The binder covered a surface built mostly of β-strands, where serines and threonines lay among prolines, a leucine and several acidic side chains. This surface belonged to a Late embryogenesis abundant protein LEA-2 subgroup domain-containing protein from Marinifilaceae, and the binder was a nanobody (VHH) of 112 residues.

Target sequence, possibly one domain of the protein: MKKTLFILFAMVVGFTSCDKVNDLKTKDFYDIELSKNTLVTVNTVESASLKIAETYPFSETINLGFADIEEIKDYLNKLEAVDVTSVNCKITNLTSGEIESLTISVPDLNFDFDIPTVSLNQSLFVNFSTEQLDAIANTLLLNKNLEILITGTVTEQPVSFNIEITALVDVEVEVL

Starting nanobody: EVQLVESGGGLVQAGGSLRLSCVASGINIGYNLLAWYRQPPGNERDWVATILRDFTKYADSVKGRFTVSRDNAKNTLYLQMNSLEPEDTATYYCWDDANKIWGQGTLVTVSS

Structure prediction before any mutation:
Amino acid sequence: MKKTLFILFAMVVGFTSCDKVNDLKTKDFYDIELSKNTLVTVNTVESASLKIAETYPFSETINLGFADIEEIKDYLNKLEAVDVTSVNCKITNLTSGEIESLTISVPDLNFDFDIPTVSLNQSLFVNFSTEQLDAIANTLLLNKNLEILITGTVTEQPVSFNIEITALVDVEVEVL
Amino acid sequence: EVQLVESGGGLVQAGGSLRLSCVASGINIGYNLLAWYRQPPGNERDWVATILRDFTKYADSVKGRFTVSRDNAKNTLYLQMNSLEPEDTATYYCWDDANKIWGQGTLVTVSS
Repeated sequence: MKKTLFILFAMVVGFTSCDKVNDLKTKDFYDIELSKNTLVTVNTVESASLKIAETYPFSETINLGFADIEEIKDYLNKLEAVDVTSVNCKITNLTSGEIESLTISVPDLNFDFDIPTVSLNQSLFVNFSTEQLDAIANTLLLNKNLEILITGTVTEQPVSFNIEITALVDVEVEVL
Repeated sequence: EVQLVESGGGLVQAGGSLRLSCVASGINIGYNLLAWYRQPPGNERDWVATILRDFTKYADSVKGRFTVSRDNAKNTLYLQMNSLEPEDTATYYCWDDANKIWGQGTLVTVSS
């Protein structure tokens, strides 16, 4: 009878009643954004000549992790489950030219995804399979971190742009 | 430890061929932007070739003579050098852009 407040909280966040015993030992966090925004600068010294009419490659490594997530950083040793619901990227502040190709890779898991249409200033879906998202989730659960490699080509240099990778995750932690 | 180790350098006569290897350890380079550079004696390090997946690019001085490739199963970057000239004499280095690391270099000497 004195558990009414806990039930009301569960109903507000969409908890089901069939898991109430497990809910006393664990806590769920929904829609946690693991994101990193990085500046990519393409100014490779491949030639002293600026007459090259070809594309120019870029590469950046980023790490997504839970260390900066205030809601769960104190529970990192108590993670019980991770579910990755989406991975997206957003490109902003391109100084000139175009991004001709863009690939998001997870080298430790040996897979990637080529972004089919690179558009600025909007969220682009990184269409990993269910199996690939499950592998990402397991890596985040075990290592608390995910290394992502961002590669591609641009039509001009020098150029710069920002790219933000966001993984949307649900997390279950042990609270007792 | 993360490292790149070049090999396959040596002495070769002009017109000859040589294949350099760069073996990576401690990292998976299969997705990485990789490059070959060379440093002629007493000179600065010059770009030679770049590979990213199917994308390849070459310095004008080596186009048509050099071919960059990789074997992901062996975690190895290659440089096939054909029709070698004395001006190709240099220490050759591999570069991994994602990890910002150089190999230790392998010396190529082309005699006339």

Numbering is sequential along each chain and follows no antibody scheme. In the starting complex, CDR1 lay against the target segments P57–S59 and S105–D112, CDR2 reached target P57, T103, D112, D114 and T151–T153, and CDR3 met target S59.

Each mutant was made from the incumbent, the best design up to that point, and compared with it. Structures and outcomes alike were computed, and no assay stood behind any verdict.

## Mutant 1: F55I

F55 in CDR2, whose ring rested on target P57 and T153, was changed to isoleucine. The mutant ranked better than the starting design and became the incumbent. I55 only grazed target T153, but binder L52 gained packing against target P57. The smaller side chain may have left room for that leucine to settle onto the proline.

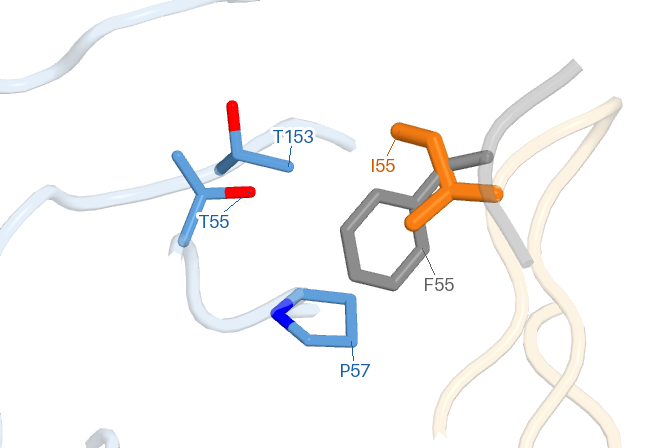
F55I beside target T55, P57 and T153, with the old side chain in gray, the new one in orange and the target's residues in blue. Here and below, any dashes link polar atoms that lie close in one sampled model; only those that persist from model to model count as bonds in the text.

## Mutant 2: N28K

Lysine replaced N28, a CDR1 residue in faint contact with target P107 and N110. This was predicted to destabilize the complex greatly, and asparagine stayed. The nanobody could no longer be placed reliably on the target, so there were no new contacts to read. A long, charged side chain may have suited this spot less well than a compact amide.

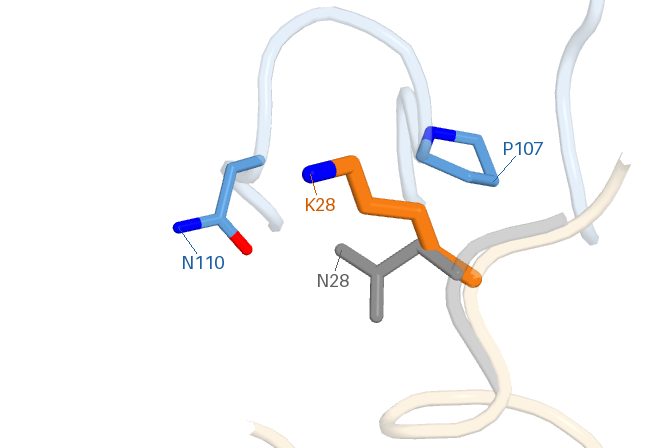
N28K with target P107 and N110.

## Mutant 3: N32D

N32 in CDR1 just brushed target L149 and was changed to aspartate. The mutant ranked far lower and was dropped. No dependable binding geometry emerged. Because aspartate has nearly the shape of asparagine, charge was the likely cause: a carboxylate is costly to strip of water beside a leucine, and the target's acidic residues could have repelled it.

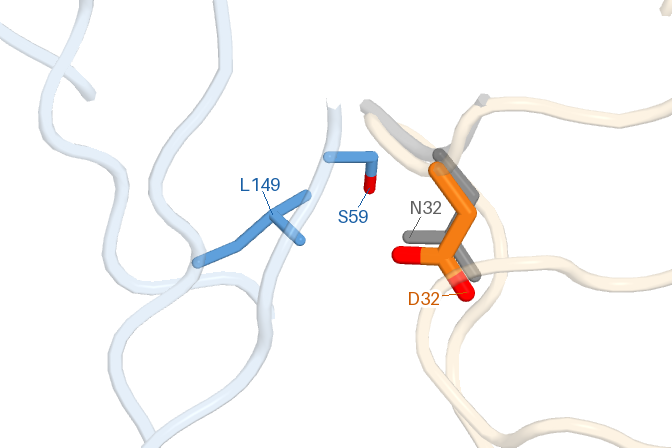
N32D shown with target S59 and L149.

## Mutant 4: T50K

T50 in CDR2, which made only glancing contact with target P57, became lysine. A large reduction in affinity was expected, and the incumbent stood. The position of the mutant on the target was uncertain. Plausibly, a site that held a short threonine had too little room for lysine, and the proline offered nothing to balance its charge.

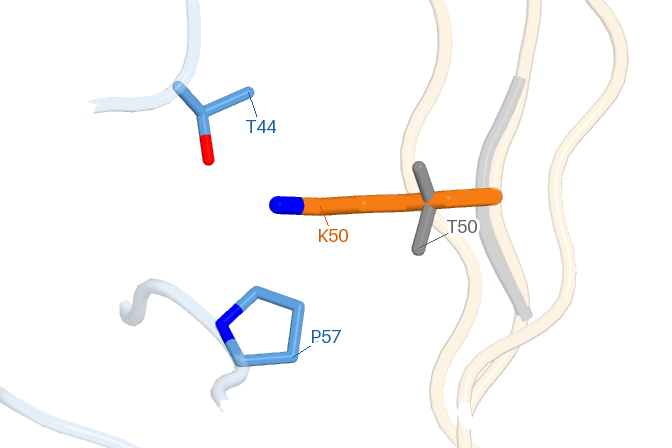
T50K laid onto the incumbent's pose, with target T44 and P57.

## Mutant 5: A98E

In CDR3, A98 lightly touched target S59, T61 and L149. Changing it to glutamate was expected to hurt badly, so alanine was retained. The prediction did not settle on a convincing complex. Target E147 lay near this position, which made repulsion between the carboxylates a reasonable guess.

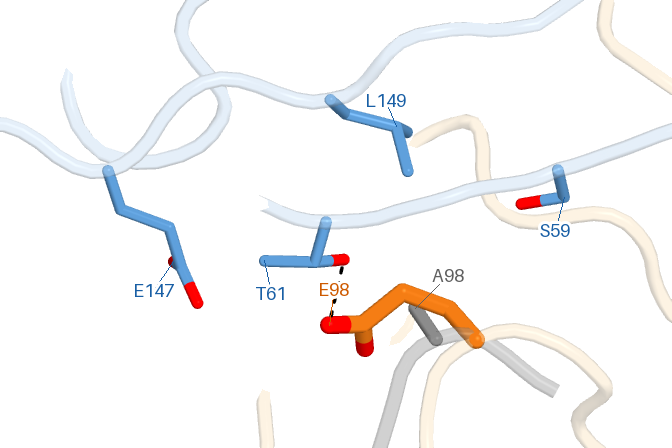
A98E among target S59, T61, E147 and L149.

## Mutant 6: Y31H

Histidine replaced Y31 in CDR1. The tyrosine had packed against target S105, P107, N110 and D112, with hydrogen bonds to N110 and to the backbone of N110 and F111. The mutant ranked worse and was not kept. H31 still hydrogen-bonded to target N110, but the packing and backbone bonds were gone. The smaller ring probably could not fill the site or reach as far as the tyrosine hydroxyl.

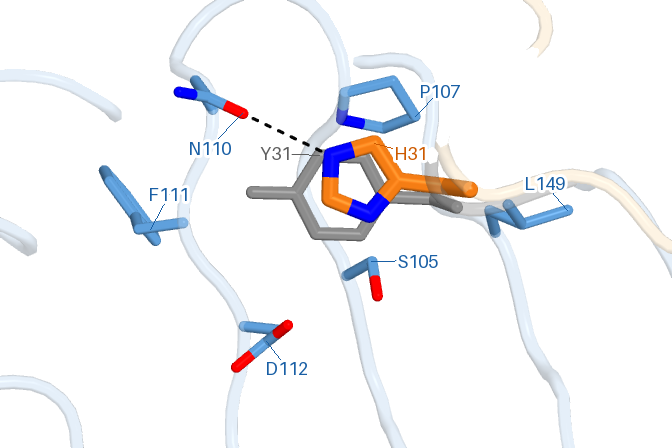
Y31H with target S105, P107, N110, F111, D112 and L149.

## Mutant 7: L52Y

L52 in CDR2 sat against target P57, T151 and G152 and was changed to tyrosine. Strong destabilization was predicted, and leucine remained. The modelled arrangement was too uncertain to interpret. Glycine lets a partner approach the backbone closely, and a rigid phenol ring may have been too large for so close a fit.

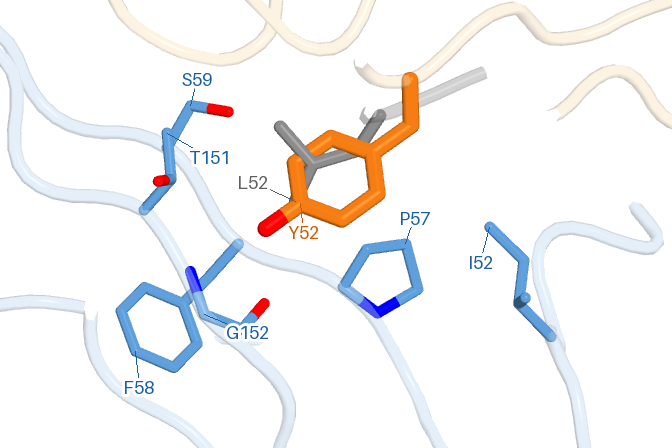
L52Y with target I52, P57, F58, S59, T151 and G152.

## Mutant 8: L52F

The same binder leucine, in contact with target P57, T151 and G152, was changed to phenylalanine. This mutant ranked far below the incumbent and was set aside. F52 packed against target I52, P57 and T151, and the nanobody shifted. Binder N28 gained packing and a backbone hydrogen bond at target P107, and binder W47 reached target S49. However, binder L33 lost its packing on target F58 and S59, and binder K57 lost its bond to the backbone of target T55. The ring apparently fitted only by displacing the rest of the interface.

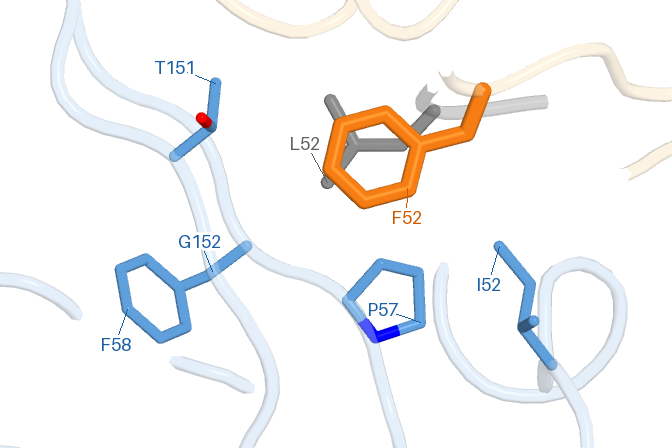
L52F beside target I52, P57, F58, T151 and G152.

## Mutant 9: D97S

Serine replaced D97, a CDR3 residue that only skimmed target S59 in the incumbent. The change was expected to reduce affinity sharply and was not adopted. No trustworthy placement was found, and the light original contact did not explain so large a loss. The aspartate may have helped to shape CDR3.

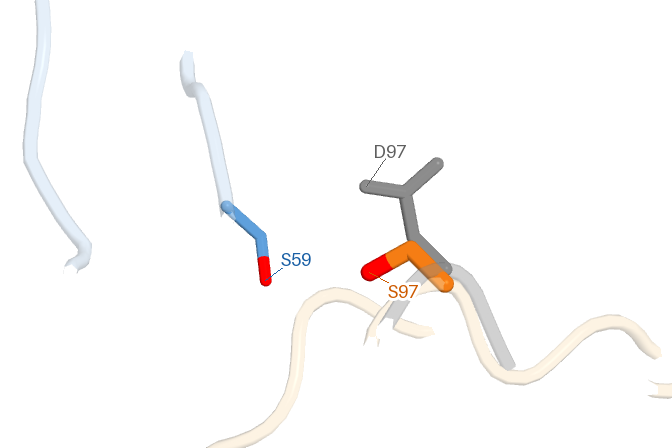
D97S laid onto the incumbent's pose, with target S59.

## Mutant 10: T56I

T56 in CDR2 had no consistent contact with the target and was changed to isoleucine. The mutant ranked higher, making F55I/T56I the incumbent. I56 made no lasting contact either. Elsewhere, binder N28 gained a hydrogen bond to the backbone of target P107, while binder L52 lost its packing on target G152. These contacts gave no clear explanation, and any benefit was presumably indirect, perhaps through the conformation of CDR2.

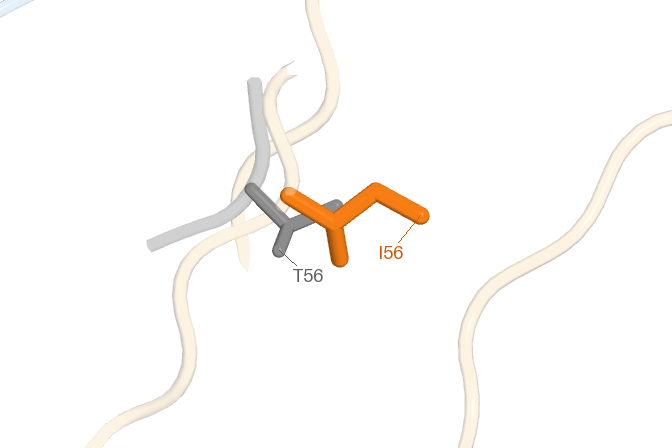
T56I, with no target residue close enough to be drawn.

## Mutant 11: L33F

L33 in CDR1 lay across target P57, F58 and S59. Replacing it with phenylalanine was predicted to destabilize the complex, and the incumbent held. F33 covered the same residues. Binder W47 gained packing on target A48, binder K57 on target I52, and binder R53 formed a salt bridge with target D112. The added contacts did not account for the loss, although the larger ring may have seated the nanobody less comfortably.

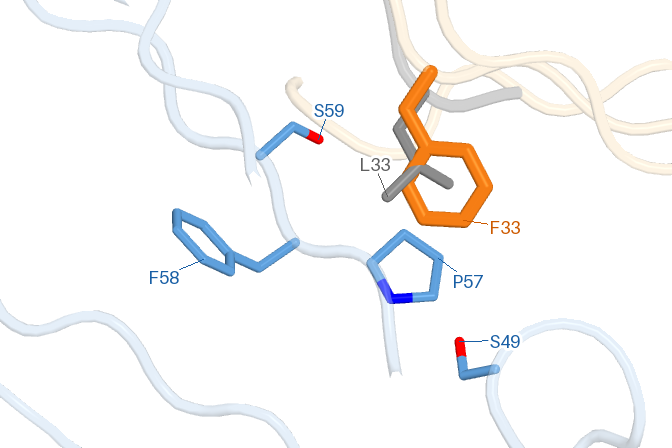
L33F with target S49, P57, F58 and S59.

## Mutant 12: L52N

Binder L52, which in this incumbent packed against target T151, became asparagine. The mutant ranked far worse and was discarded. Its binding mode could not be defined. Asparagine is close to leucine in size but polar, so together with the aromatic mutants this suggested that the site needed both a nonpolar surface and moderate bulk.

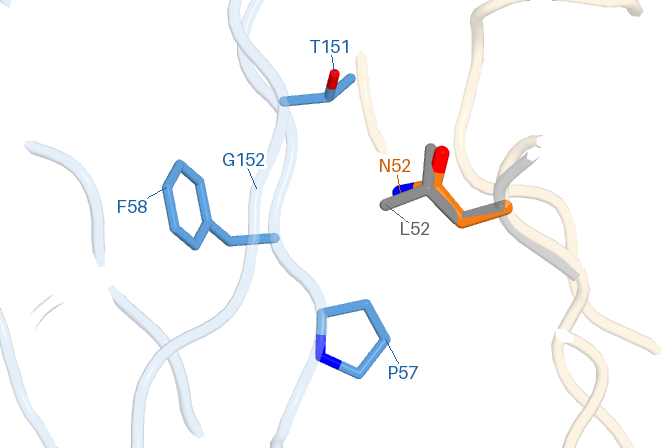
L52N laid onto the incumbent's pose, with target P57, F58, T151 and G152.

## Mutant 13: N32R

Arginine replaced binder N32, still in only slight contact with target L149. The change was expected to hurt and was not carried forward. R32 packed against target L149, hydrogen-bonded to target T61 and formed a salt bridge with target E147. These looked favorable and left the result unexplained. They may not have repaid the cost of immobilizing and partly burying a long, charged side chain.

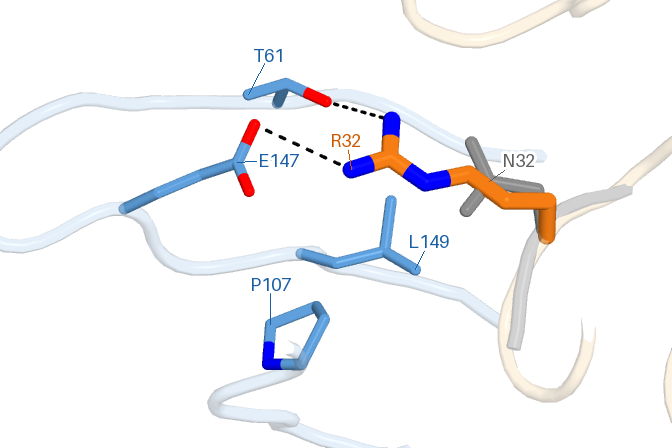
N32R with target T61, P107, E147 and L149.

## Mutant 14: Y31N

Binder Y31, nestled against target S105, P107, N110 and D112 and hydrogen-bonded to N110, was changed to asparagine. Predicted affinity fell steeply, so tyrosine stayed. The mutant had no well-defined position on the target. Histidine had cost less against an earlier incumbent, which fitted the idea that this site needed a large ring and that a polar group alone could not substitute.

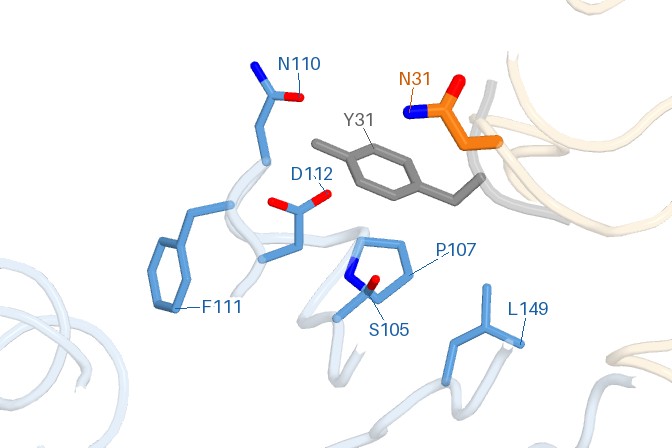
Y31N laid onto the incumbent's pose, with target S105, P107, N110, F111, D112 and L149.

## Mutant 15: A98R

Binder A98, which now made a backbone hydrogen bond to target S59 and packed against target E60, became arginine. The mutant ranked about level with the incumbent, which was retained. R98 lay against target P107 and L149 and formed salt bridges with target D108 and E147. Meanwhile, binder N28 lost its hydrogen bond to the backbone of target P107, and binder D97 lost its bond to target S59. Gains and losses probably cancelled. The contrast with glutamate was consistent with an acidic neighborhood that tolerated positive charge.

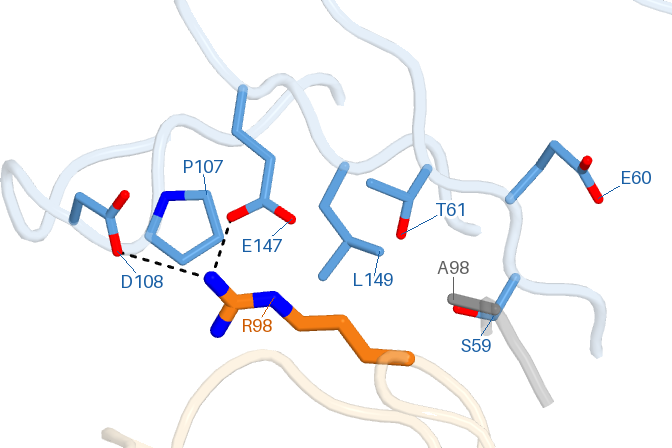
A98R among target S59, E60, T61, P107, D108, E147 and L149.

## Mutant 16: R53Y

R53 in CDR2 hydrogen-bonded to target T103 and formed a salt bridge with target D114. Tyrosine in its place was predicted to destabilize the complex severely, and arginine was kept. Y53 packed against target T103 and hydrogen-bonded to target S105, but the salt bridge was lost. A neutral ring seemed a poor substitute for a positive charge facing the target's aspartates.

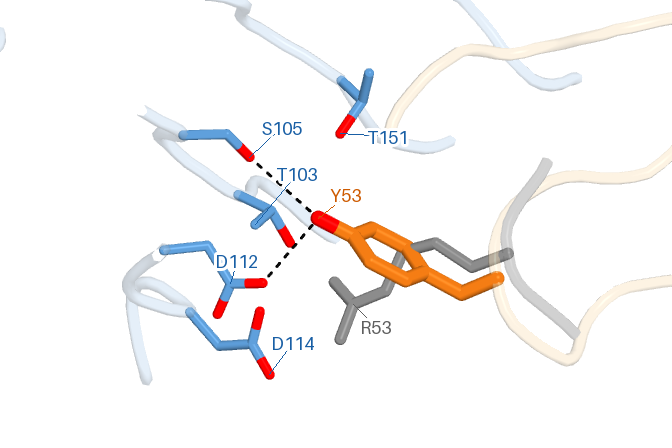
R53Y with target T103, S105, D112, D114 and T151.

## Mutant 17: N32Y

Binder N32, with its marginal contact to target L149, was changed to tyrosine. The mutant ranked far higher and became the incumbent. Y32 packed against target P107 and L149. Binder L52 regained target G152, while binder N28 lost its hydrogen bond to the backbone of target P107. Aromatic rings stack well on proline, and tyrosine probably covered this nonpolar patch without the burden of charge that aspartate and arginine had brought.

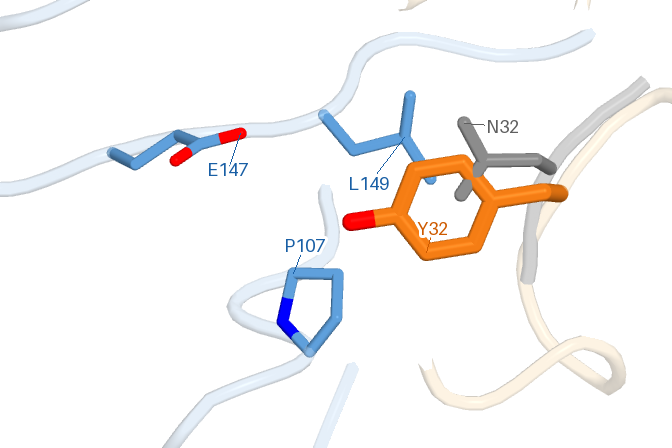
N32Y beside target P107, E147 and L149.

## The final design

The best design overall was N32Y/F55I/T56I. It ranked far better than the starting nanobody, and its interface was predicted with confidence.

Final nanobody: EVQLVESGGGLVQAGGSLRLSCVASGINIGYYLLAWYRQPPGNERDWVATILRDIIKYADSVKGRFTVSRDNAKNTLYLQMNSLEPEDTATYYCWDDANKIWGQGTLVTVSS

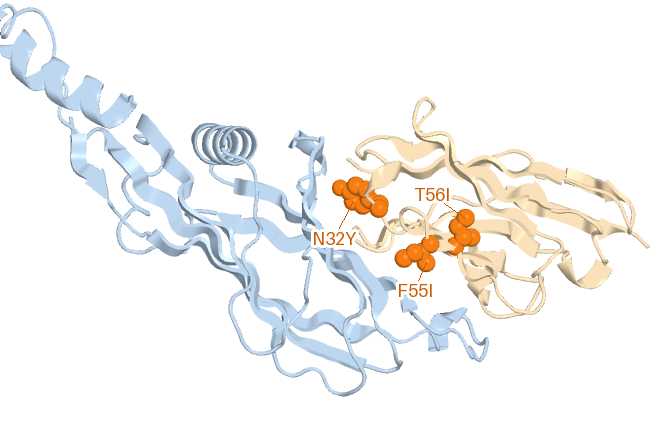
The whole final complex, with the target in pale blue, the binder in pale orange and the side chains of N32Y/F55I/T56I as orange spheres.

## What this target wants from a binder

In CDR1, the predictions favored tyrosine at both 31 and 32. Binder Y31 combined packing around target S105–D112 with hydrogen bonds to the target backbone, and binder Y32 covered target P107 and L149. Leucine was preferred at binder 33, over target P57–S59, and at binder 52, against target P57, T151 and G152. Binder 53 did best as arginine, paired with target D114 and bonded to target T103.

Around this core, the predictions favored isoleucine at binder 55 and 56, probably for indirect reasons, and the retention of binder N28, T50 and D97 despite their modest contacts. In the final complex, binder D97 and the backbone of A98 bonded to target S59, and binder K57 to the backbone of target T55. Binder K63 lay close to the like charge of target K51, but no change there was tested.

The changes to avoid were smaller side chains at binder 31, aromatic bulk at 33 or 52, a polar residue at 52, loss of the charge at 53 or 97, lysine at 28 or 50, either charge at 32, and an acid at 98. New salt bridges alone did not lift a design. The one large predicted gain came from laying an uncharged ring over a nonpolar patch that the old side chain had hardly reached.